Antibody side chains against a helical site on a secreted protein

A proline stands where a helix begins on the target, a secreted protein, and both chains of the starting antibody Fv rest against it. The site around it is mostly helical, with a mix of hydrophobic, polar and charged side chains.

Target sequence: MAFQTEFEFTLPKGYVDGEGNLHRQGIMRLATAADEVLPLKDPRVQQNPAYLTVILLSRVMVKLGSLPEVNPRIVEGLFVSDLSYLQEFYRQINDGGAAQVKAVCPRCEHAFTMELAPGE

Starting design: VH: QVQLVQSGAEVKKPGSSVKVSCKASGYNFLRHYMSWVRQAPGQGLEWIGGIIPLPDKANYNAKFQGRVTITVDKSTTTAYMELSSLRSEDTAVYFCARGGRGVKPVGMEVWGQGTTVTVSS VL: DIQMTQSPSSLSASVGDRVTITCKASQSVLGFLAWYQQKPGKAPKFLIYAASLLESGVPDRFSGSGSGTDFTLTISSLQPEDFATYFCQQYYNVPLTFGQGTKLEIK

A model of the two together, with the target as the first chain:
């Protein structure tokens, strides 16, 4: 199988939209370096550091239920337990997988780690 | 490995200024928030301010605005915190602390060793 | 500014005890809350982010819970190395603010 870049998840509680529909199942893709760097330039992040998390998650959530898109407003509307779940899911797929090779090459340890994220 | 190495202890007179340095190594300096936090003897932690090296923008706790300047030197990967018009209440240990990556950008993951600033007549 | 209030200010406990420390925010911080451990003469150590997520290398006897304004740090079975002062910190909005600390003494 080719390298997996999209991962399915199920929210513990789920997002309730303006019509009362519940959305629990979604897809998160792997983050690129751009996903972590570009939000740092957003003026809202300078005033509200938590907003970095909101923007980052909205960039990498490809799908949540039948919502037409996942944008920062959707992420702001998540239950806190779902938000915490997504933060841990993000960490697991980007930092915790067996394909992570950042630890053991002595000659390239720091420089190689910084270049593992695409787009940098 | 990630390291934050701070400048040495300072003894200052009231009304003077102090500039503390924090030399960062082992990571991409430009991508991480850097906070400055102080702790007076026997007391809790107080956030002074922080800076994102790109776009080189500082935020300050309003308590210190007008007296504090936080800057970076990108070529030496060094952050600076300068506190002016010092008072005895500014006696504290001053820490720099680097933020995390991704979903925990201002979680202060790595801390400098601290710089003791003593303000006395 | 968002004020963070911890309780208790200090407590004593024995090795093996379950310890609970609470943190209250003056307004909602959603889940943007961190916990730190600080030993005398040392810089703080990052334990928990997002209210409940453990930093890499933190023992699983530490756990965090809560949302909005009310948060809890729990140590399920206290070890001798857990003697320290614990701080909560909100990172929802600037200025970033810490609780006043809870000193945990081990007999």
């Amino acid at each position: 199988m080719a390298f997996q870049t999209e991962f399915e998840f199920t929210l513990p509680k789920g997002y309730v939209d303006g019509e009362g529909n519940l959305h629990r199942q979604g897809i998160m893709r792997l983050a690129t370096a751009a996903d972590e760097v570009l939000p740092l330039k957003d003026p809202r992040v300078q005033q509200n550091p938590a907003y970095l998390t909101v923007i980052l998650l909205s960039r990498v959530m490809v799908k949540l239920g039948s919502l037409p898109e996942v944008n920062p407003r959707i992420v702001e509307g998540l239950f806190v337990s779902d938000l915490s779940y997504l933060q841990e899911f993000y960490r697991q797929i980007n930092d915790g997988g067996a394909a992570q090779v950042k630890a053991v090459c002595p000659r390239c340890e720091h420089a190689f780690t910084m270049e593992l994220a695409p787009g940098e | 490995q990630v390291q934050l190495v701070q400048s040495g202890a300072e003894v200052k007179k009231p009304g003077s200024s102090v500039k503390v340095s924090c030399k960062a190594s082992g990571y991409n300096f430009l991508r991480h928030y850097m906070s400055w936090v102080r702790q007076a003897p026997g007391q809790g932690l107080e956030w002074i301010g922080g800076i994102i090296p790109l776009p080189d923008k500082a935020n300050y706790n309003a308590k210190f605005q007008g007296r504090v300047t936080i800057t970076v030197d990108k070529s030496t990967t060094t952050a600076y915190m300068e506190l002016s018009s010092l008072r005895s209440e500014d006696t504290a240990v001053y820490f720099c602390a680097r933020g995390g990556r991704g979903v925990k950008p201002v979680g202060m993951e790595v801390w400098g060793q601290g710089t003791t600033v003593t303000v006395s007549s | 500014d968002i004020q963070m209030t911890q309780s208790p200010s200090s407590l004593s406990a024995s090795v093996g005890d379950r310890v609970t420390i609470t943190c209250k925010a003056s307004q909602s911080v959603l889940g943007f809350l961190a916990w730190y451990q600080q030993k005398p003469g040392k810089a703080p150590k990052f334990l928990i982010y997002a209210a409940s997520l453990l930093e890499s290398g933190v023992p699983d006897r530490f756990s965090g819970s809560g949302s909005g304004t009310d948060f809890t740090l729990t140590i399920s079975s206290l070890q001798p190395e857990d003697f320290a002062t614990y701080f909560c910190q909100q990172y929802y909005n600037v200025p970033l603010t810490f609780g006043q600390g809870t000193k945990l003494e081990i007999k």

Every structure and binding outcome here comes from computation, not experiment. Numbering runs sequentially along each chain, and residues marked heavy-chain or light-chain belong to the antibody.

Problem: What does light-chain F32L, in CDR-L1, do to the starting design?

Solution: The mutant ranks lower and is set aside. The phenylalanine lies against target A50, T53 and L83. Leucine is still hydrophobic but may cover this patch less well than a flat ring. The mutant cannot be placed reliably on the target, so its contacts are unknown.

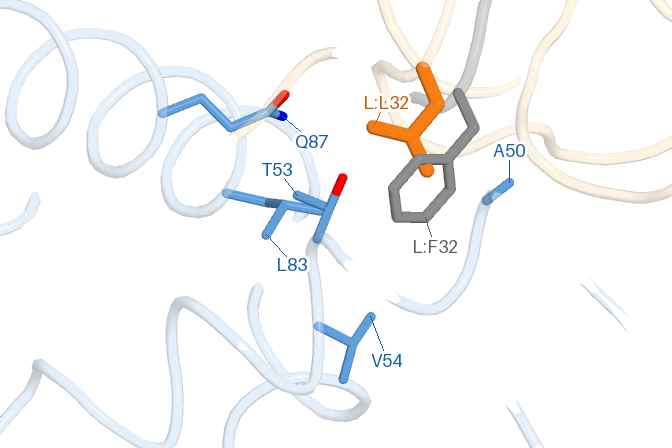
Light-chain F32L is shown with the old side chain in gray, the new one in orange, and target A50, T53, V54, L83 and Q87 in blue. Throughout, dashed lines are the polar contacts of just the one model drawn; a bond that most other predictions lack is treated as absent in the text.

Problem: How does a charged side chain fare at the same position, in light-chain F32R?

Solution: It is predicted to diminish binding greatly, and the start remains the running best. Again the pose is uncertain. A charge probably suits the largely nonpolar patch at target A50, T53 and L83 even less than leucine does.

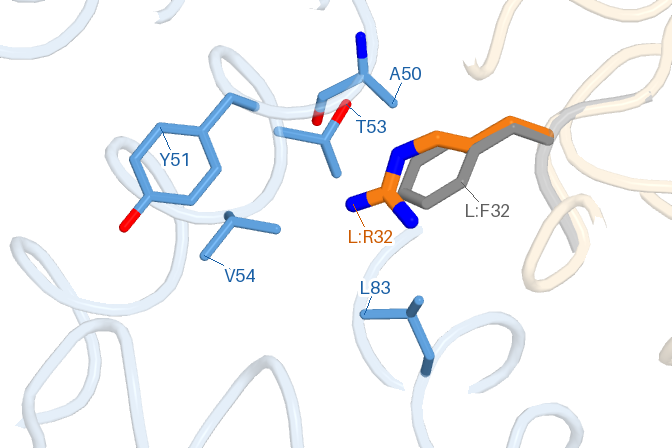
Light-chain F32R is overlaid on the earlier design's pose, beside target A50, Y51, T53, V54 and L83.

Problem: What follows from heavy-chain P105F, in CDR-H3?

Solution: This mutant ranks far higher and becomes the running best. Proline meets target L52, whereas phenylalanine spans L40, P49 and L52, apparently filling a hydrophobic patch that was only partly covered. Heavy-chain Y33 and N59 also settle against target P49, and heavy-chain P55 against target L40. Some packing is lost elsewhere, at target E36, A50 and L57.

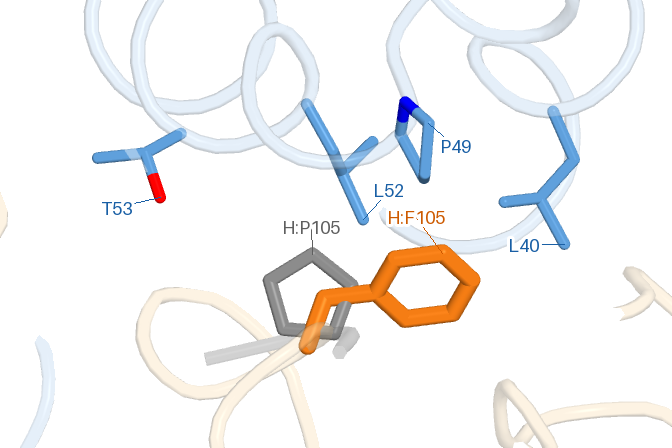
Heavy-chain P105F appears with target L40, P49, L52 and T53.

Problem: What happens when heavy-chain G102N adds a side chain to CDR-H3?

Solution: The result is a poorer predicted binder, so glycine stays. Glycine only grazes the target, while asparagine hydrogen-bonds to target E36 and presses against E36, L56 and Y90. Meanwhile heavy-chain I52 loses contact with target L40. Making room for the side chain may cost more than the hydrogen bond returns.

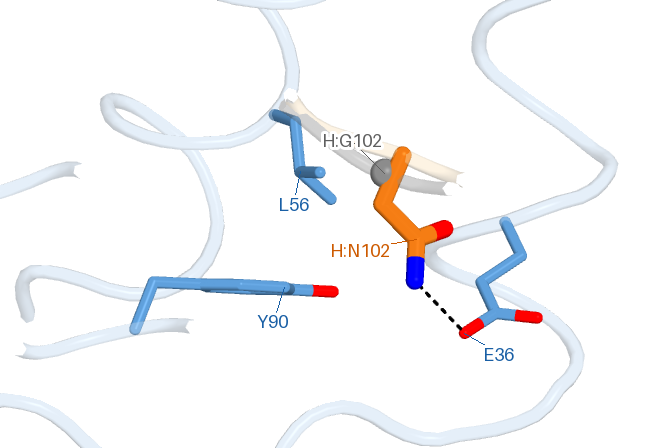
Heavy-chain G102N is drawn beside target E36, L56 and Y90.

Problem: How does light-chain L30N, a polar edit in CDR-L1, compare with the running best?

Solution: It ranks about the same and is not kept. Leucine rests on target V80, and asparagine reaches both V80 and L83. Heavy-chain P55 also picks up target Q46, and light-chain F32 picks up target Q87. Extra contacts do not necessarily improve a design.

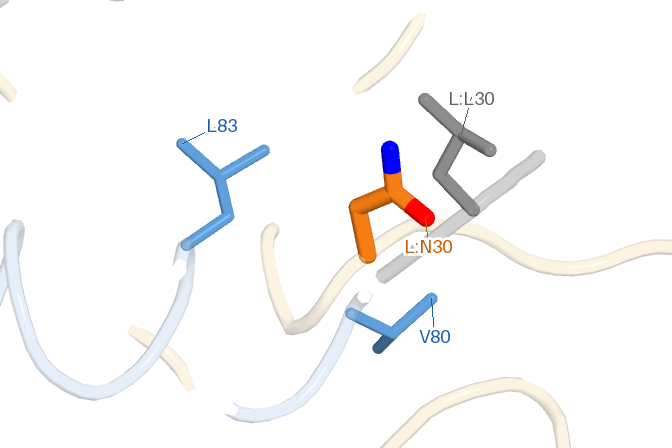
Light-chain L30N is shown with target V80 and L83.

Problem: What is the effect of light-chain S52R, in CDR-L2?

Solution: Predicted binding is essentially unchanged, and serine stays. Serine skims target S84, and arginine merely brushes target E88. The opposite charges form no salt bridge in the model, which may explain the indifference.

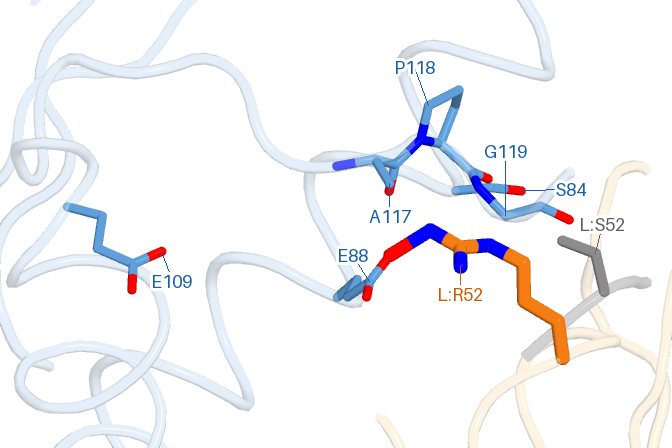
Light-chain S52R appears with target residues including S84 and E88.

Problem: Where does light-chain G31F, in CDR-L1, rank?

Solution: It ranks lower and is dropped. Glycine hardly reaches target V80, while the ring lies across V80, L83 and Q87. However, light-chain F32 loses target L83, light-chain V94 loses target P49, and the backbone hydrogen bond from light-chain A50 to target S84 disappears. The bulky ring may shift how the light chain sits.

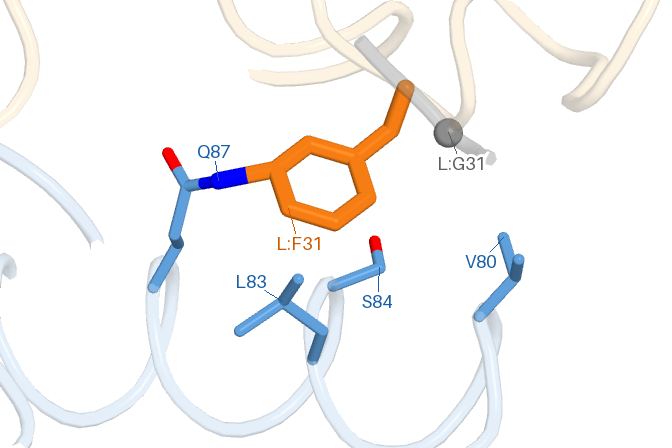
Light-chain G31F is drawn with target V80, L83, S84 and Q87.

Problem: What comes of lengthening a CDR-H3 side chain with heavy-chain V103L?

Solution: The edit is predicted to boost binding and joins heavy-chain P105F in the running best. Valine contacts target T53, Q87 and Y90, with a backbone hydrogen bond to T53. Leucine keeps only Q87 and Y90. Heavy-chain P55 gains target Q46, while light-chain A50 loses its hydrogen bond to target S84. These contacts do not explain the improvement.

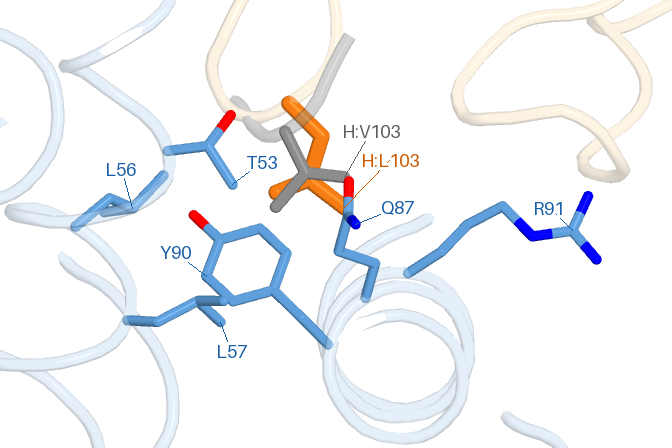
Heavy-chain V103L is shown among target T53, L56, L57, Q87, Y90 and R91.

Problem: How does the design respond to heavy-chain P55T, in CDR-H2?

Solution: Its rank hardly moves, so proline is retained. Proline touches target Q46, and threonine touches target K41 instead. Contact with target L40 passes from heavy-chain I52 to heavy-chain L54. The exchanges seem to balance out.

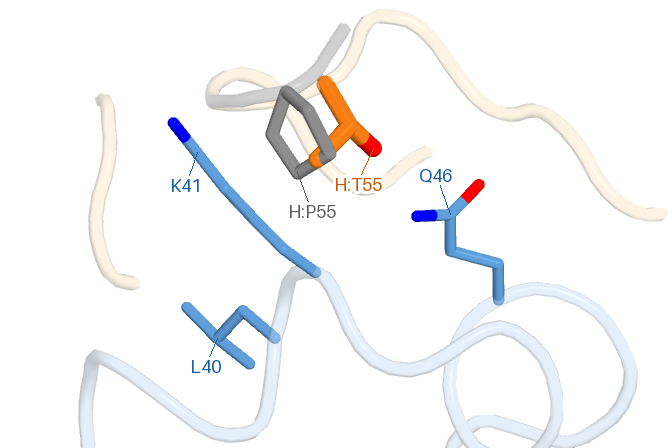
Heavy-chain P55T appears beside target L40, K41 and Q46.

Problem: What does light-chain L53N do in CDR-L2?

Solution: It makes a poorer predicted binder, and leucine stays. Leucine lies along target Q87, E88 and R91, whereas asparagine only grazes Q87 and E88. Those long polar side chains have hydrocarbon stems, which probably suit a nonpolar partner. Heavy-chain L103 gains packing against target T53 and L56 and a backbone hydrogen bond to T53, but these do not compensate.

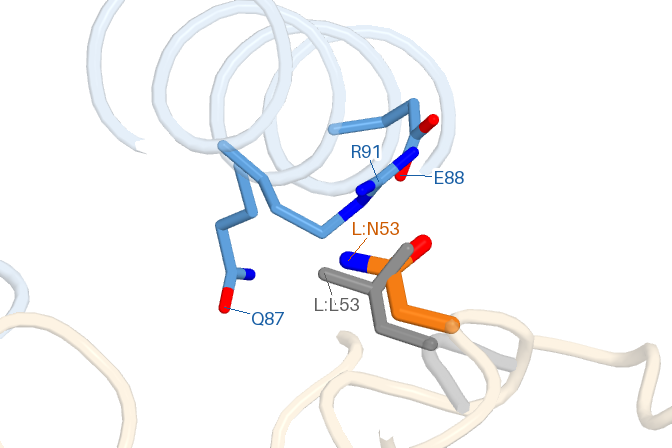
Light-chain L53N is drawn with target Q87, E88 and R91.

Problem: How does an aromatic edit in CDR-H2, heavy-chain L54Y, fare?

Solution: The mutant is about level with the running best and is not adopted. Leucine makes only glancing contact with target L40, and tyrosine leans on target K41. As with heavy-chain P55T, reaching this lysine brings no evident benefit.

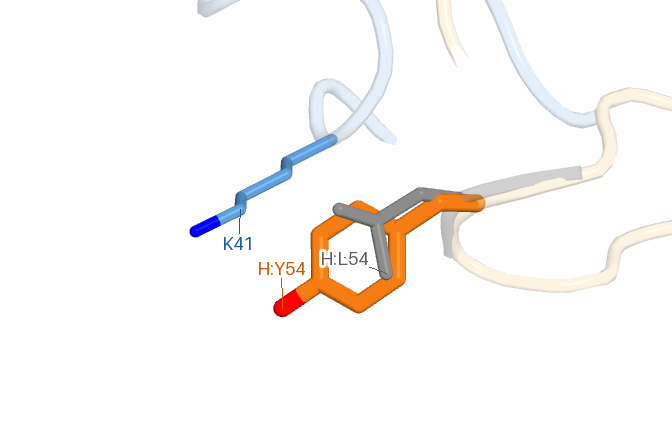
Heavy-chain L54Y is shown next to target K41.

Problem: What results from light-chain L96F, in CDR-L3?

Solution: This is a better predicted binder, and the edit is carried forward. Leucine has no consistent contact with the target, but phenylalanine reaches target P49. Aromatic rings stack well against proline, so the gain plausibly comes from enclosing it more fully.

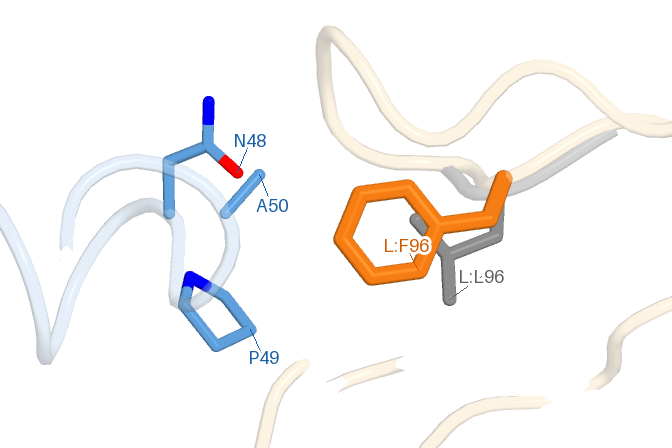
Light-chain L96F appears with target N48, P49 and A50.

Problem: What does a change of branching do in CDR-L2, with light-chain L54I?

Solution: Predicted binding holds steady, and leucine remains. Both residues hydrogen-bond to target R91 through the backbone, an interaction that need not depend on side-chain shape.

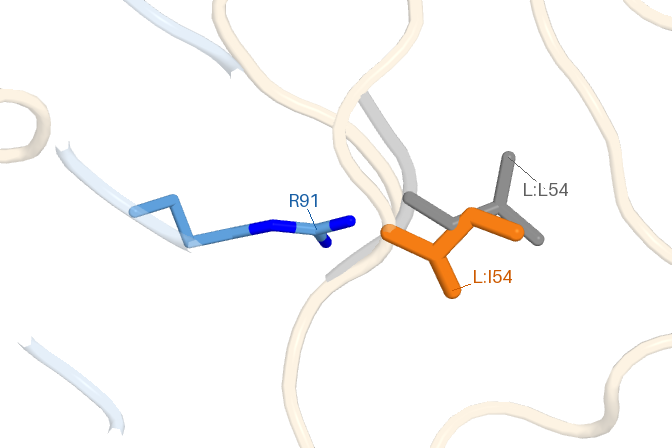
Light-chain L54I is drawn beside target R91.

Problem: How does the same exchange play out in CDR-H3, as heavy-chain L103I?

Solution: The two designs rank about equally, so leucine stays. Isoleucine keeps the contacts with target Q87 and Y90 and adds T53. Since it matches leucine, and leucine outranks valine, side-chain size may matter more here than branching.

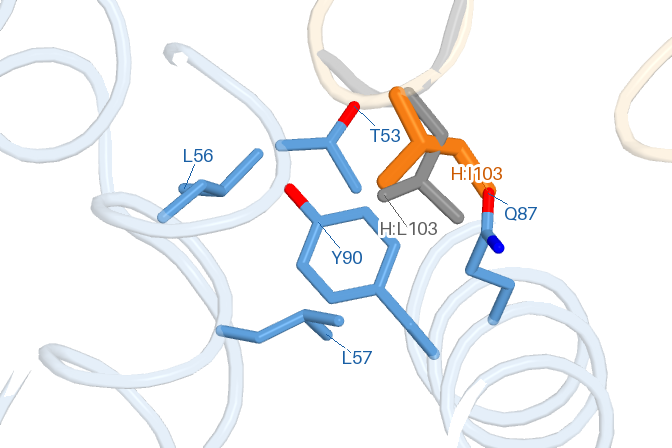
Heavy-chain L103I is shown among target T53, L56, L57, Q87 and Y90.

Problem: What happens with light-chain G31N, in CDR-L1?

Solution: The mutant ranks higher and becomes the running best. Where glycine just brushes target V80, asparagine forms a hydrogen bond to target Q87. Light-chain F32 loses target L83, as it does with light-chain G31F, so that loss alone is unlikely to explain the earlier drop. A compact amide able to pair with glutamine seems to fit here better than a large ring.

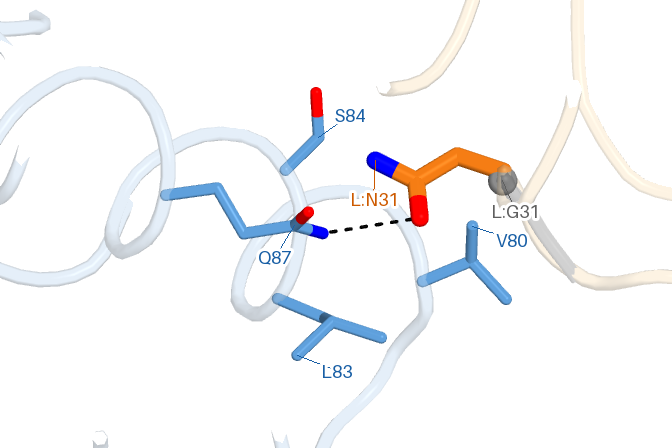
Light-chain G31N appears with target V80, L83, S84 and Q87.

Problem: How does light-chain L53N fare now that light-chain G31N/L96F is in place?

Solution: Once more it is predicted to diminish binding, and it is discarded. Leucine's packing along target Q87, E88 and R91 again gives way to faint contact with Q87 and E88. The same result in both backgrounds supports a local preference for leucine.

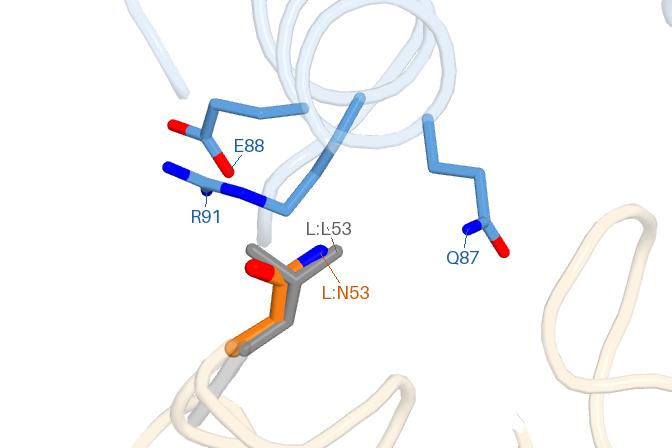
Light-chain L53N is shown beside target Q87, E88 and R91.

Problem: What is the outcome of light-chain Y92K, in CDR-L3?

Solution: There is little change in rank, and tyrosine is kept. Either residue makes a backbone hydrogen bond to target N48, which may be why such different side chains are tolerated. Light-chain N93 loses its own hydrogen bond to target N48 at no apparent cost.

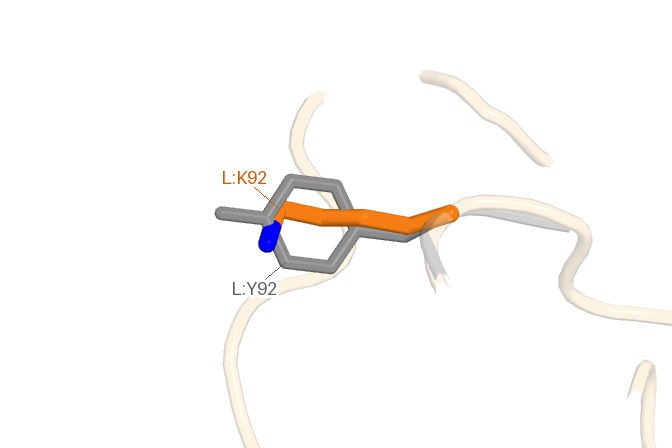
Light-chain Y92K is shown with no target residue near enough to be drawn.

The best design overall combines heavy-chain V103L/P105F with light-chain G31N/L96F. It ranks far higher than the start, and its interface is predicted with confidence.

Final design: VH: QVQLVQSGAEVKKPGSSVKVSCKASGYNFLRHYMSWVRQAPGQGLEWIGGIIPLPDKANYNAKFQGRVTITVDKSTTTAYMELSSLRSEDTAVYFCARGGRGLKFVGMEVWGQGTTVTVSS VL: DIQMTQSPSSLSASVGDRVTITCKASQSVLNFLAWYQQKPGKAPKFLIYAASLLESGVPDRFSGSGSGTDFTLTISSLQPEDFATYFCQQYYNVPFTFGQGTKLEIK

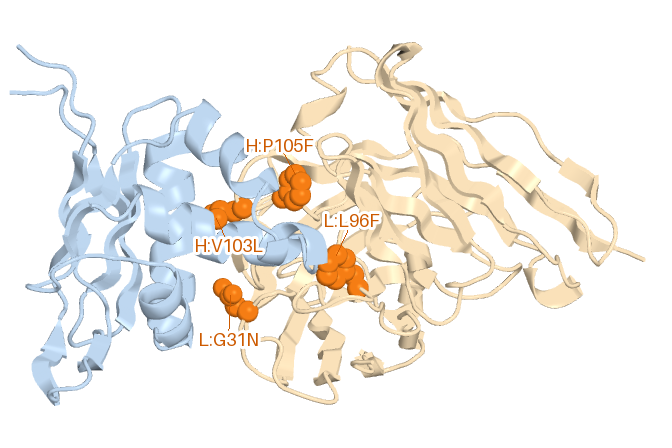
The whole final complex has the target in pale blue, the antibody in pale orange, and the side chains that differ from the start as orange spheres.

The predictions favor aromatic cover around target P49. Phenylalanine at heavy-chain 105, which also spans target L40 and L52, brings the largest gain, with light-chain F96 and heavy-chain Y33 meeting the same proline. They also favor phenylalanine at light-chain 32 over target A50 and T53, and leucine or isoleucine at heavy-chain 103 against target T53, Q87 and Y90. Leucine suits light-chain 53, along target Q87, E88 and R91, and asparagine at light-chain 31 gives target Q87 a hydrogen-bond partner. The salt bridge from heavy-chain R101 to target E36 is present in both the starting and final designs, though no mutant tests it.

The predictions argue against leucine or, especially, arginine at light-chain 32, phenylalanine at light-chain 31, and asparagine in place of light-chain L53 or heavy-chain G102. They are largely indifferent to the edits at heavy-chain 54 and 55 and light-chain 30 and 52, and to those at light-chain 54 and 92, where the backbone makes the contact.